Designing a minibinder against a 4Fe-4S cluster-binding domain-containing protein

The site on this 4Fe-4S cluster-binding domain-containing protein posed a mixed chemical problem. A binder had to cover hydrophobic side chains on a strand and neighboring helices while accommodating the polar backbone and charged groups among them. Every structure and binding outcome described here was predicted by computation, not measured.

Target sequence: MNIISTQYTLKYKSFEIVVSGCKGDNGKHCFGCHSPETWDFNIGENYENQIQKILRKIKEANDLIDWIWVYGGEPLDNNIEELIDMLSSLKESNKPIVLFTRYSFDSIPQDVKDLCDYIKCGAYQQELTVEDNIQYGIKLATSNQHIYKKSNNQWK

Starting binder sequence: QSIYEIMETMSADEMEQFIADIHRRLNGDDGNYKNFTHESAYRILVREFGEDDPIVQLFLEKLSRQ

Folding the sequences together gives this model.
Amino acid sequence: MNIISTQYTLKYKSFEIVVSGCKGDNGKHCFGCHSPETWDFNIGENYENQIQKILRKIKEANDLIDWIWVYGGEPLDNNIEELIDMLSSLKESNKPIVLFTRYSFDSIPQDVKDLCDYIKCGAYQQELTVEDNIQYGIKLATSNQHIYKKSNNQWK
Amino acid sequence: QSIYEIMETMSADEMEQFIADIHRRLNGDDGNYKNFTHESAYRILVREFGEDDPIVQLFLEKLSRQ
């Protein structure tokens, strides 16, 4: 599993990890996708080579970071054991982890859910574009998208 | 503490320096401090928040007081 880049978004106070690779649905990627450059599984650098630098950046800027976002292409299209390993390492930061996926909540492996604090589900659908889908301060592009939050070891 | 709360008490110059420092440290941006201006800070705020966002309007208001 490769990391293309990391970034910080001032508006959300988010430290963001962009992984590569997206299979699409039957080879058909989302129309109007903003990140088609992330679909190639071979771009970026192996996450193992970057994770200690990432954890150090998060620690050094602790007061500026409210949560860690994991997205890119599609994180769940990568090797699941590598995704679990990366998420496990990120939990050492003591920051909430937000996984973004196009997949439905029920299709996500339990071992992945156990490592997350929020999970955004639902593919981008341009025909369902709205301006008022805001959940946990995050503006979602289409009305079919939902953020699940873990509270008291229960998802809602 | 929200970004709005952090920046509310800053001058325009302080907001500019804060934004420049964050982007240098966390985005691995060009680190181009020598060319960072009020316009640079405005462009980042518009890109992240949108032109009509209260933080962008706050920055413009603070600039007008100088």

The starting binder had 66 residues and met the target with three helices and adjoining loops. Its I3, M7, I19, E48 and F49 surrounded target L10, while its F18, I22 and L26 together covered target Y8, F15, A61 and L64. This design was the first lead, and each round was built on and compared with the current lead.

Round 1. E48T replaced a glutamate in the binder's third helix that lay against target T9 and L10 and hydrogen-bonded to the backbone of L10 and K11. The result was a predicted loss. Threonine touched only target K11 and made neither hydrogen bond, probably because its hydroxyl sat on too short a side chain.

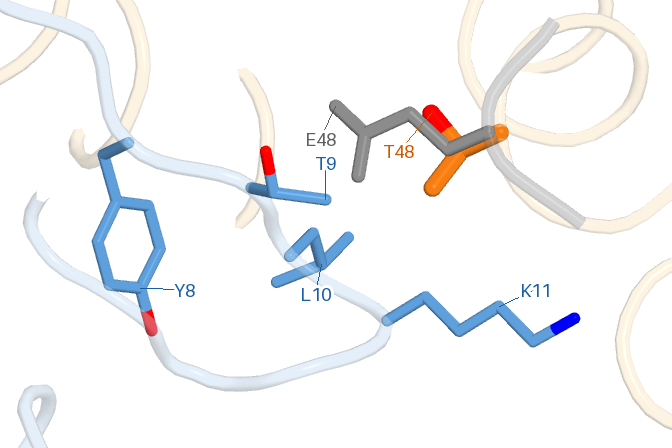
E48T is shown with target Y8, T9, L10 and K11; in the close-ups, the old side chain is gray, the new one orange and target residues blue. These views use one predicted model apiece and draw its polar contacts as dashes; the text goes by what most predictions agree on, which may be fewer bonds.

Round 2. M7Y changed a first-helix methionine that rested on target L10. This mutation brought a predicted loss. Tyrosine only grazed L10, and binder I3 lost its contact there too, suggesting that a rigid ring fitted this cluster less well than a flexible chain.

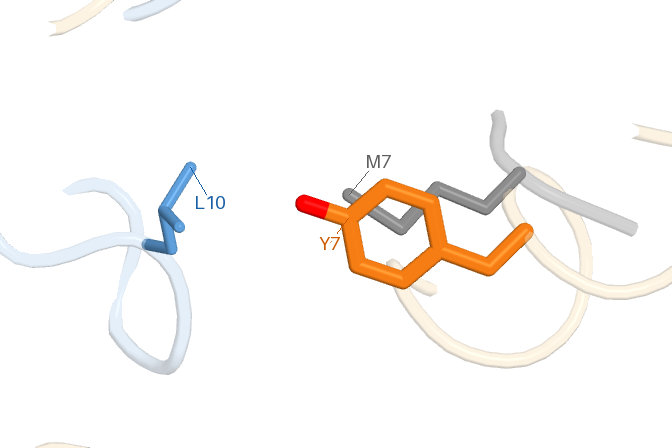
M7Y is shown beside target L10.

Round 3. D13S removed a charge from the binder's second helix, at a position with no consistent target contact. Predicted binding was essentially unchanged, and the lead was kept. Serine also stayed clear of the target, which likely explained the indifference.

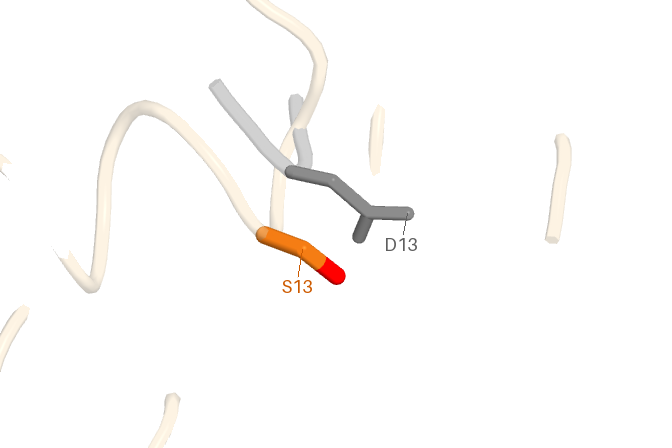
D13S is shown, with no target residue near enough to draw.

Round 4. I3A+N27G+E48F+F49Y altered four interface residues. Binder I3 had touched target L10, and N27 had lain against target Q7 and Y8, bonding to the Y8 backbone. Binder E48 had bonded to the backbone of target L10 and K11, whose side of the site F49 also covered. A large predicted loss followed, with no reliable binding pose. Phenylalanine could not supply the glutamate's hydrogen bonds, but no single mutation could be blamed.

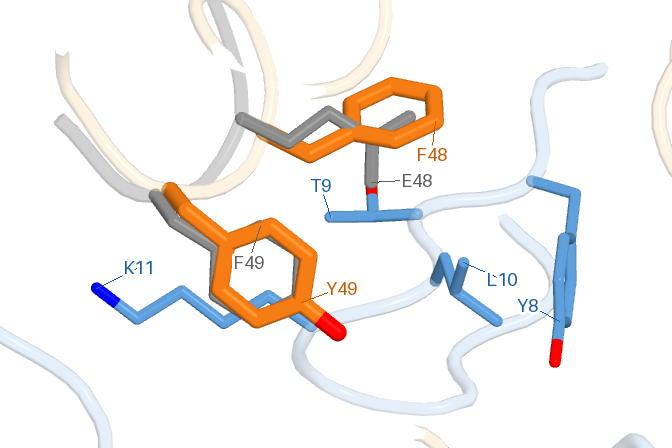
E48F+F49Y is shown with target Y8, T9, L10 and K11.

Round 5. L45Y enlarged a third-helix leucine that only brushed target L10. The variant showed a predicted loss. Tyrosine found no lasting target contact, and binder E48 lost its packing on target L10 and its bond to the K11 backbone. The backbone bond from binder Q1 to target K13 also disappeared. The larger ring may have displaced neighbors that did the binding.

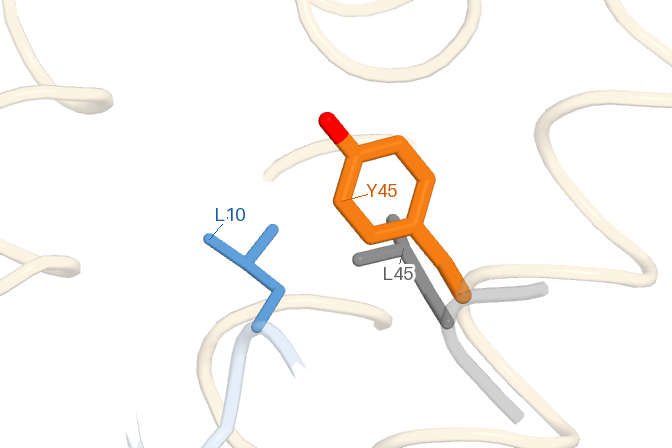
L45Y is shown beside target L10.

Round 6. R47S shortened a third-helix arginine that had no regular contact with the target. There was no clear predicted gain or loss, so the lead stood. Serine made no contact either; although next to binder E48 in sequence, this side chain probably faced away from the site.

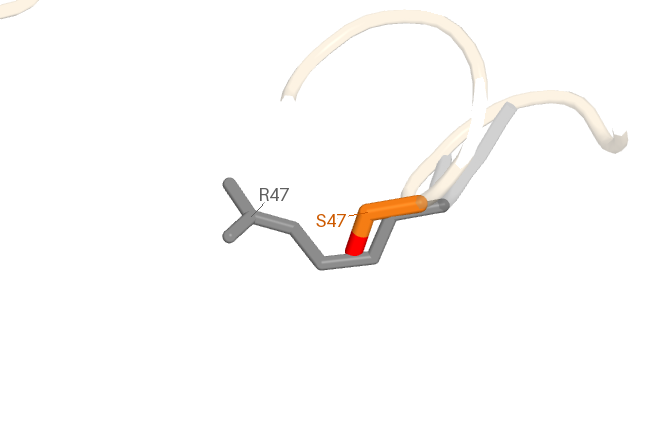
R47S is shown, with no target residue within drawing range.

Round 7. F49I exchanged the binder ring lying on target L10 and K11 for a branched aliphatic side chain. The predicted loss was large, and the binder could no longer be placed with confidence. Hydrophobicity alone seemed insufficient here. A flat ring may have been needed to cover both the leucine and the lysine's hydrocarbon stem.

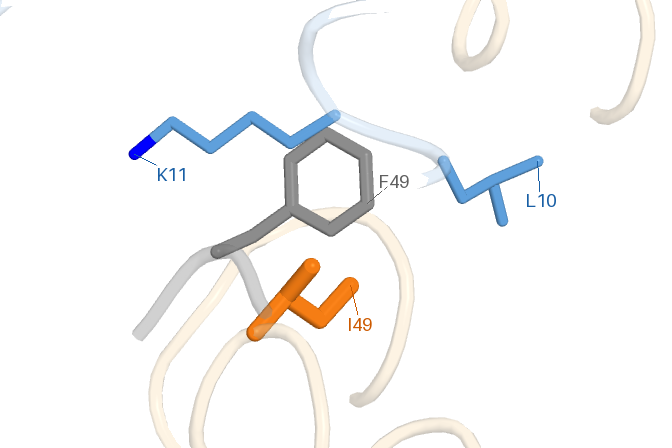
F49I is shown with target L10 and K11.

Round 8. H23M replaced a second-helix histidine that had no stable target contact. It produced a predicted gain and became the current lead. Methionine lightly touched target L10, and binder D29 gained a salt bridge to target K57. A flexible nonpolar chain may have suited the rim of the cluster around L10, though so light a contact did not fully explain the gain.

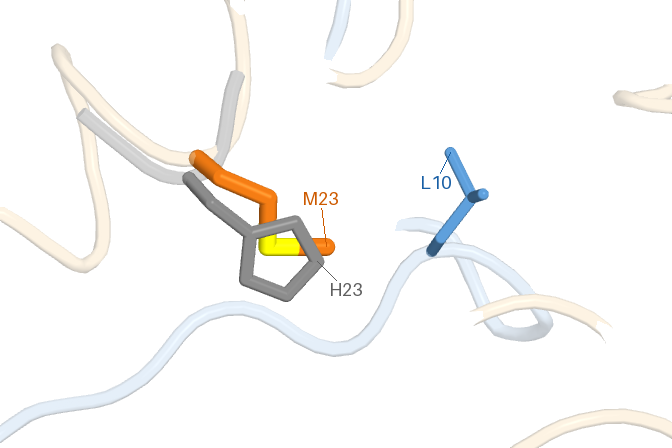
H23M is shown beside target L10.

Round 9. M23S+L26F+N27S+E48M changed the binder methionine near target L10, the leucine on target Y8, F15 and A61, and the asparagine and glutamate that bonded to the target backbone. Together they gave a large predicted loss and no dependable pose. Methionine at binder position 48 offered length without a comparable polar tip, a plausible cause that this combination could not isolate.

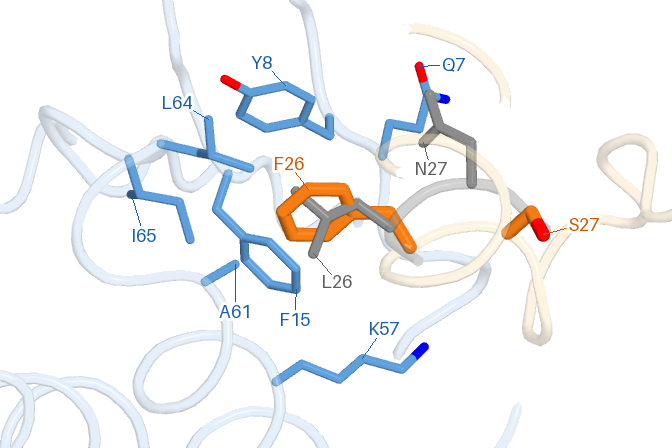
L26F+N27S is shown with target Q7, Y8, F15, K57, A61, L64 and I65.

Round 10. D29E lengthened a binder loop aspartate that formed salt bridges with target K53 and K57. The prediction stayed about level, and the mutation was not kept. Glutamate held neither bridge consistently, suggesting that these ion pairs contributed little, as is common when they are exposed to water.

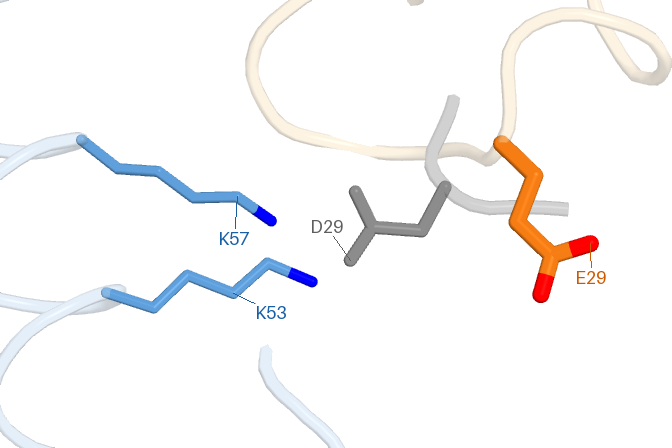
D29E is shown with target K53 and K57.

Round 11. L26F, now alone, enlarged the second-helix leucine that sat on target Y8, F15 and A61. Predicted binding hardly moved, and leucine stayed in the lead. The ring kept those partners and reached target I65, while binder I22 and M23 settled onto target L10. However, binder M7 came away from target L10, R25 lost its bond to the target E60 backbone, and N27 stopped packing on target Y8. The new contacts apparently just offset the lost ones.

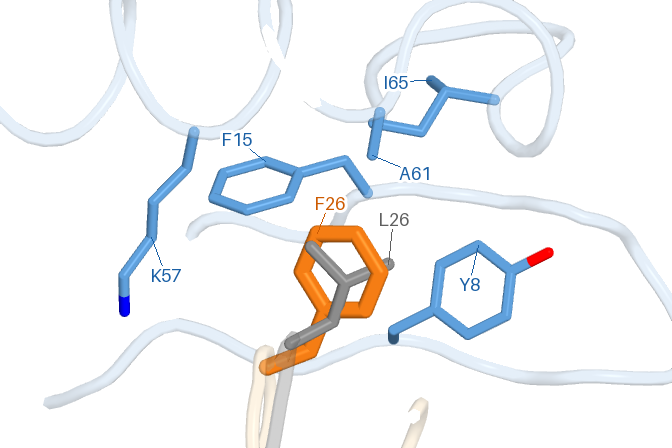
L26F is shown with target Y8, F15, K57, A61 and I65.

Round 12. M23D put a negative charge in place of the binder methionine that skimmed target L10. A predicted loss resulted. Aspartate made no persistent contact, and the bridge from binder D29 to target K57 disappeared. With methionine favored over both histidine and aspartate, this position appeared to prefer a nonpolar side chain.

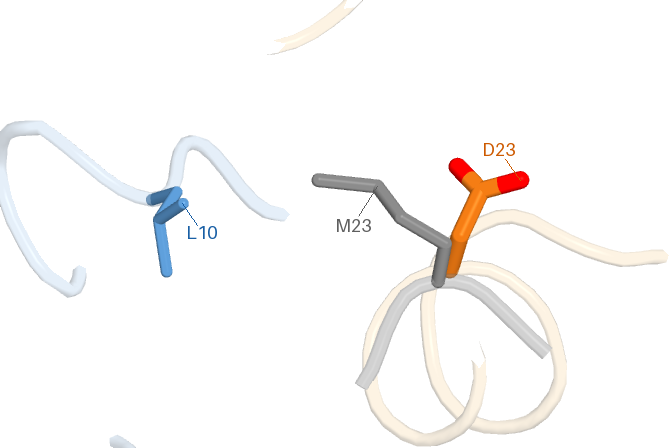
M23D is shown beside target L10.

Round 13. E48V replaced the binder glutamate that touched target T9 and L10 and bonded to the L10 and K11 backbone. This caused a large predicted loss, leaving no trustworthy pose. Valine is short and branched like threonine but has no hydroxyl, so both results pointed to a need for reach and a polar end.

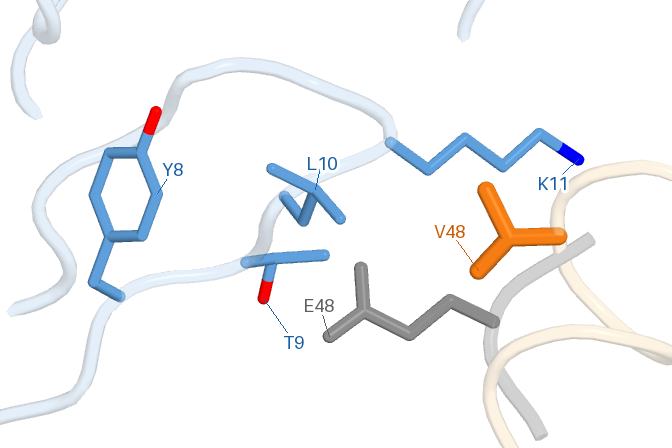
E48V is shown on the earlier design's pose, with target Y8, T9, L10 and K11.

Round 14. I19T+D29L+E48N+F49W changed the binder isoleucine on target L10, the aspartate paired with target K53 and K57, and the glutamate and phenylalanine that held target L10 and K11. The outcome was a large predicted loss, with the binder's placement uncertain. Asparagine may have been too short, tryptophan too bulky or threonine too polar, but their effects could not be separated.

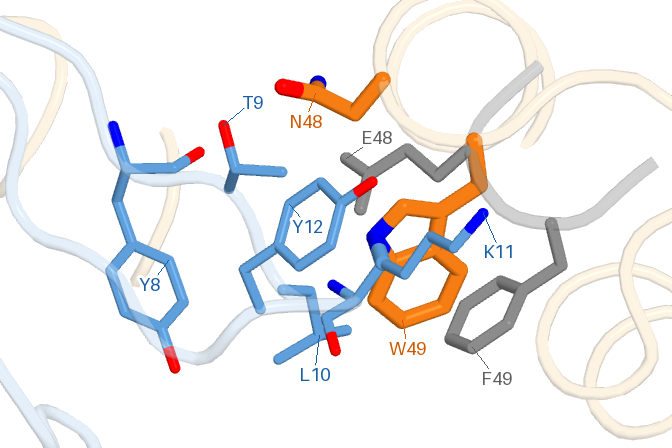
E48N+F49W is shown with target Y8, T9, L10, K11 and Y12.

Round 15. L45G removed the side chain of the binder leucine that made only glancing contact with target L10. The predicted loss was large, and no credible pose remained. That contact seemed too small to explain it. Since tyrosine had also fared worse, leucine probably supported the third helix and positioned binder E48 and F49, whereas glycine would leave a cavity and weaken the helix.

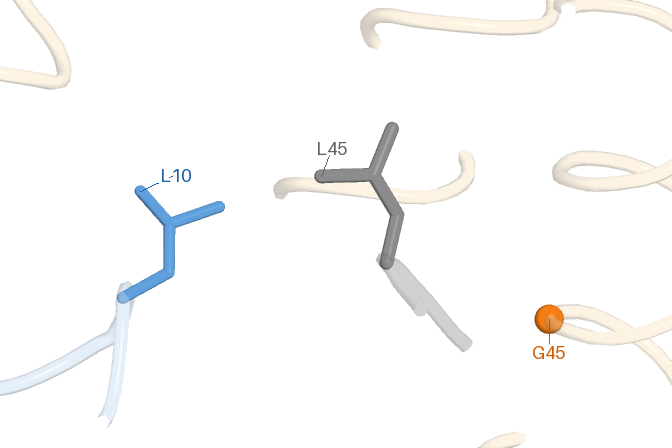
L45G is shown on the earlier design's pose, beside target L10.

Round 16. G28D added a side chain to a binder loop glycine that had no sustained target contact. A predicted gain made this variant the current lead. Aspartate lay against target S5 and T6, hydrogen-bonded to both the backbone and side chain of T6, and formed a salt bridge with target K57. Binder M23 packed on target L10, and L26 reached target K57 and I65. Binder M7, N27 and D29 gave up their packing or pairing with target L10, Y8 and K53, respectively. The gain likely came from one short acidic residue tying the loop to both a target strand and a helix.

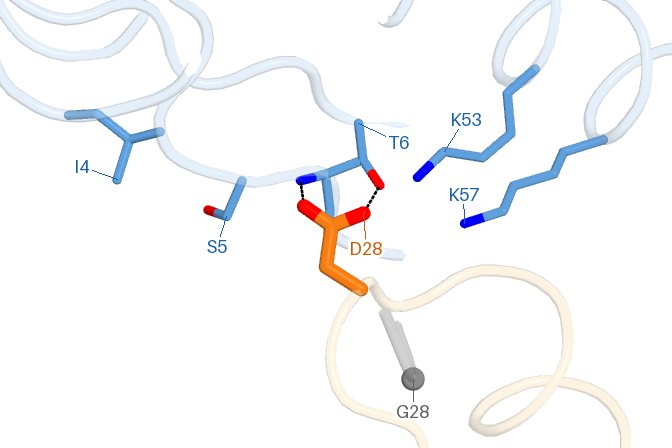
G28D is shown with target I4, S5, T6, K53 and K57, with the old binder laid onto the new pose.

Round 17. M7G+R25L+E48I+F49V replaced the binder methionine now only grazing target L10, the arginine bonded to the target E60 backbone, and the pair holding target L10 and K11. The set suffered a large predicted loss and yielded no convincing pose. Branched aliphatic residues at binder positions 48 and 49 echoed rounds 7 and 13, although the other mutations could also have contributed.

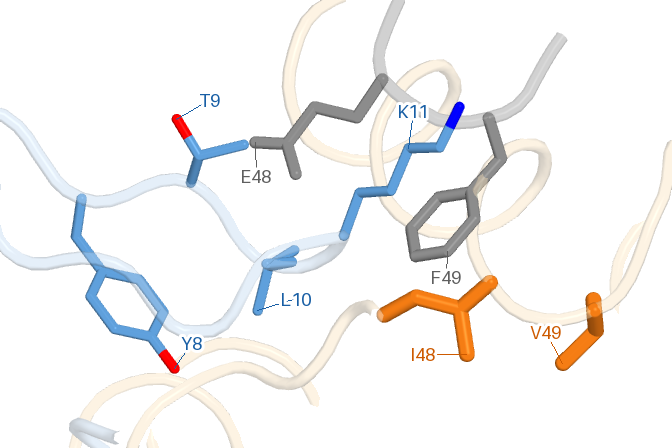
E48I+F49V is shown on the earlier design's pose, with target Y8, T9, L10 and K11.

Round 18. I3M+I22T+N27S+E48Q changed the binder isoleucines on target L10 and K13 and on target Y8 and L64, along with the asparagine bonded to the Y8 backbone and the glutamate bonded to the L10 and K11 backbone. The combination delivered a predicted gain and became the current lead. Glutamine preserved the glutamate's packing and hydrogen bonds, suggesting that length and polarity mattered more than charge. Binder M3 kept the isoleucine's partners and added target Y8, which M23 now also reached. Binder T22 held target Y8 but not L64, S27 only brushed target T6, Q7 and Y8, and L26 left target K57. Fuller coverage of Y8 may have helped, but no mutation could be credited individually.

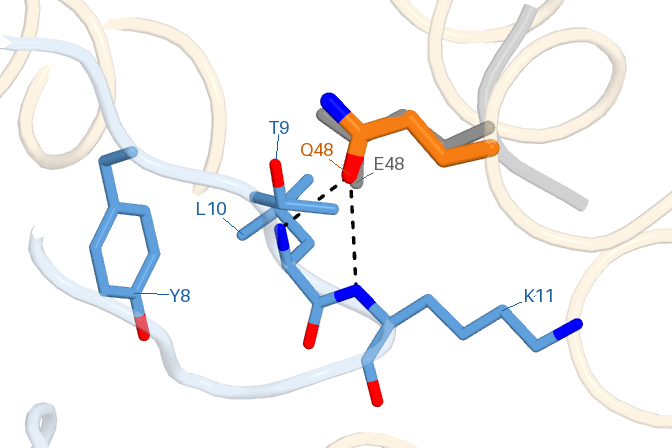
E48Q is shown with target Y8, T9, L10 and K11.

The best design was the round 18 lead, carrying I3M+I22T+H23M+N27S+G28D+E48Q. It showed a large predicted gain over the start and had a confidently modelled interface.

Final binder sequence: QSMYEIMETMSADEMEQFIADTMRRLSDDDGNYKNFTHESAYRILVRQFGEDDPIVQLFLEKLSRQ

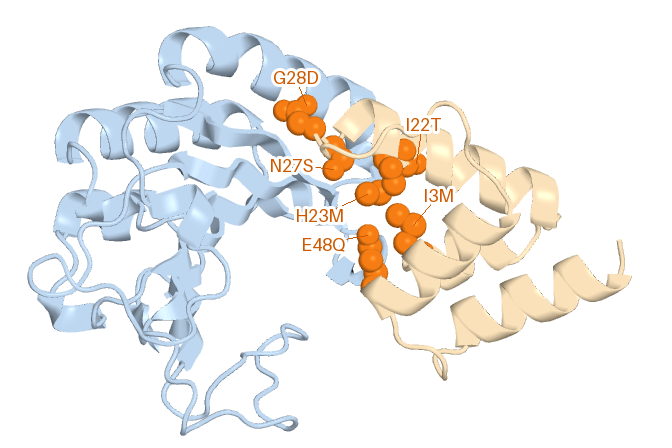
The whole final complex is shown with the target pale blue, the binder pale orange and side chains that differ from the start as orange spheres.

The predictions favored a binder that covered target Y8 and L10 with nonpolar side chains and secured a polar anchor on either side. One anchor was binder position 48, where glutamate or glutamine reached the backbone of target L10 and K11, backed by phenylalanine at 49. The other was aspartate at binder position 28, joining target T6 and K57. Between them, binder M3, I19 and M23 surrounded target L10, while leucine at 26, or about equally phenylalanine, covered target Y8, F15, A61 and I65. Leucine at binder position 45 appeared to provide structural support. Binder Q1, F18 and R25 added contacts with target K13, L64 and E60 but were never tested alone.

The mutations tried at binder positions 13, 29 and 47 made little predicted difference on their own. The predictions argued against short, branched residues at 48, isoleucine at 49, aspartate at 23, tyrosine at 7 or 45, and glycine at 45.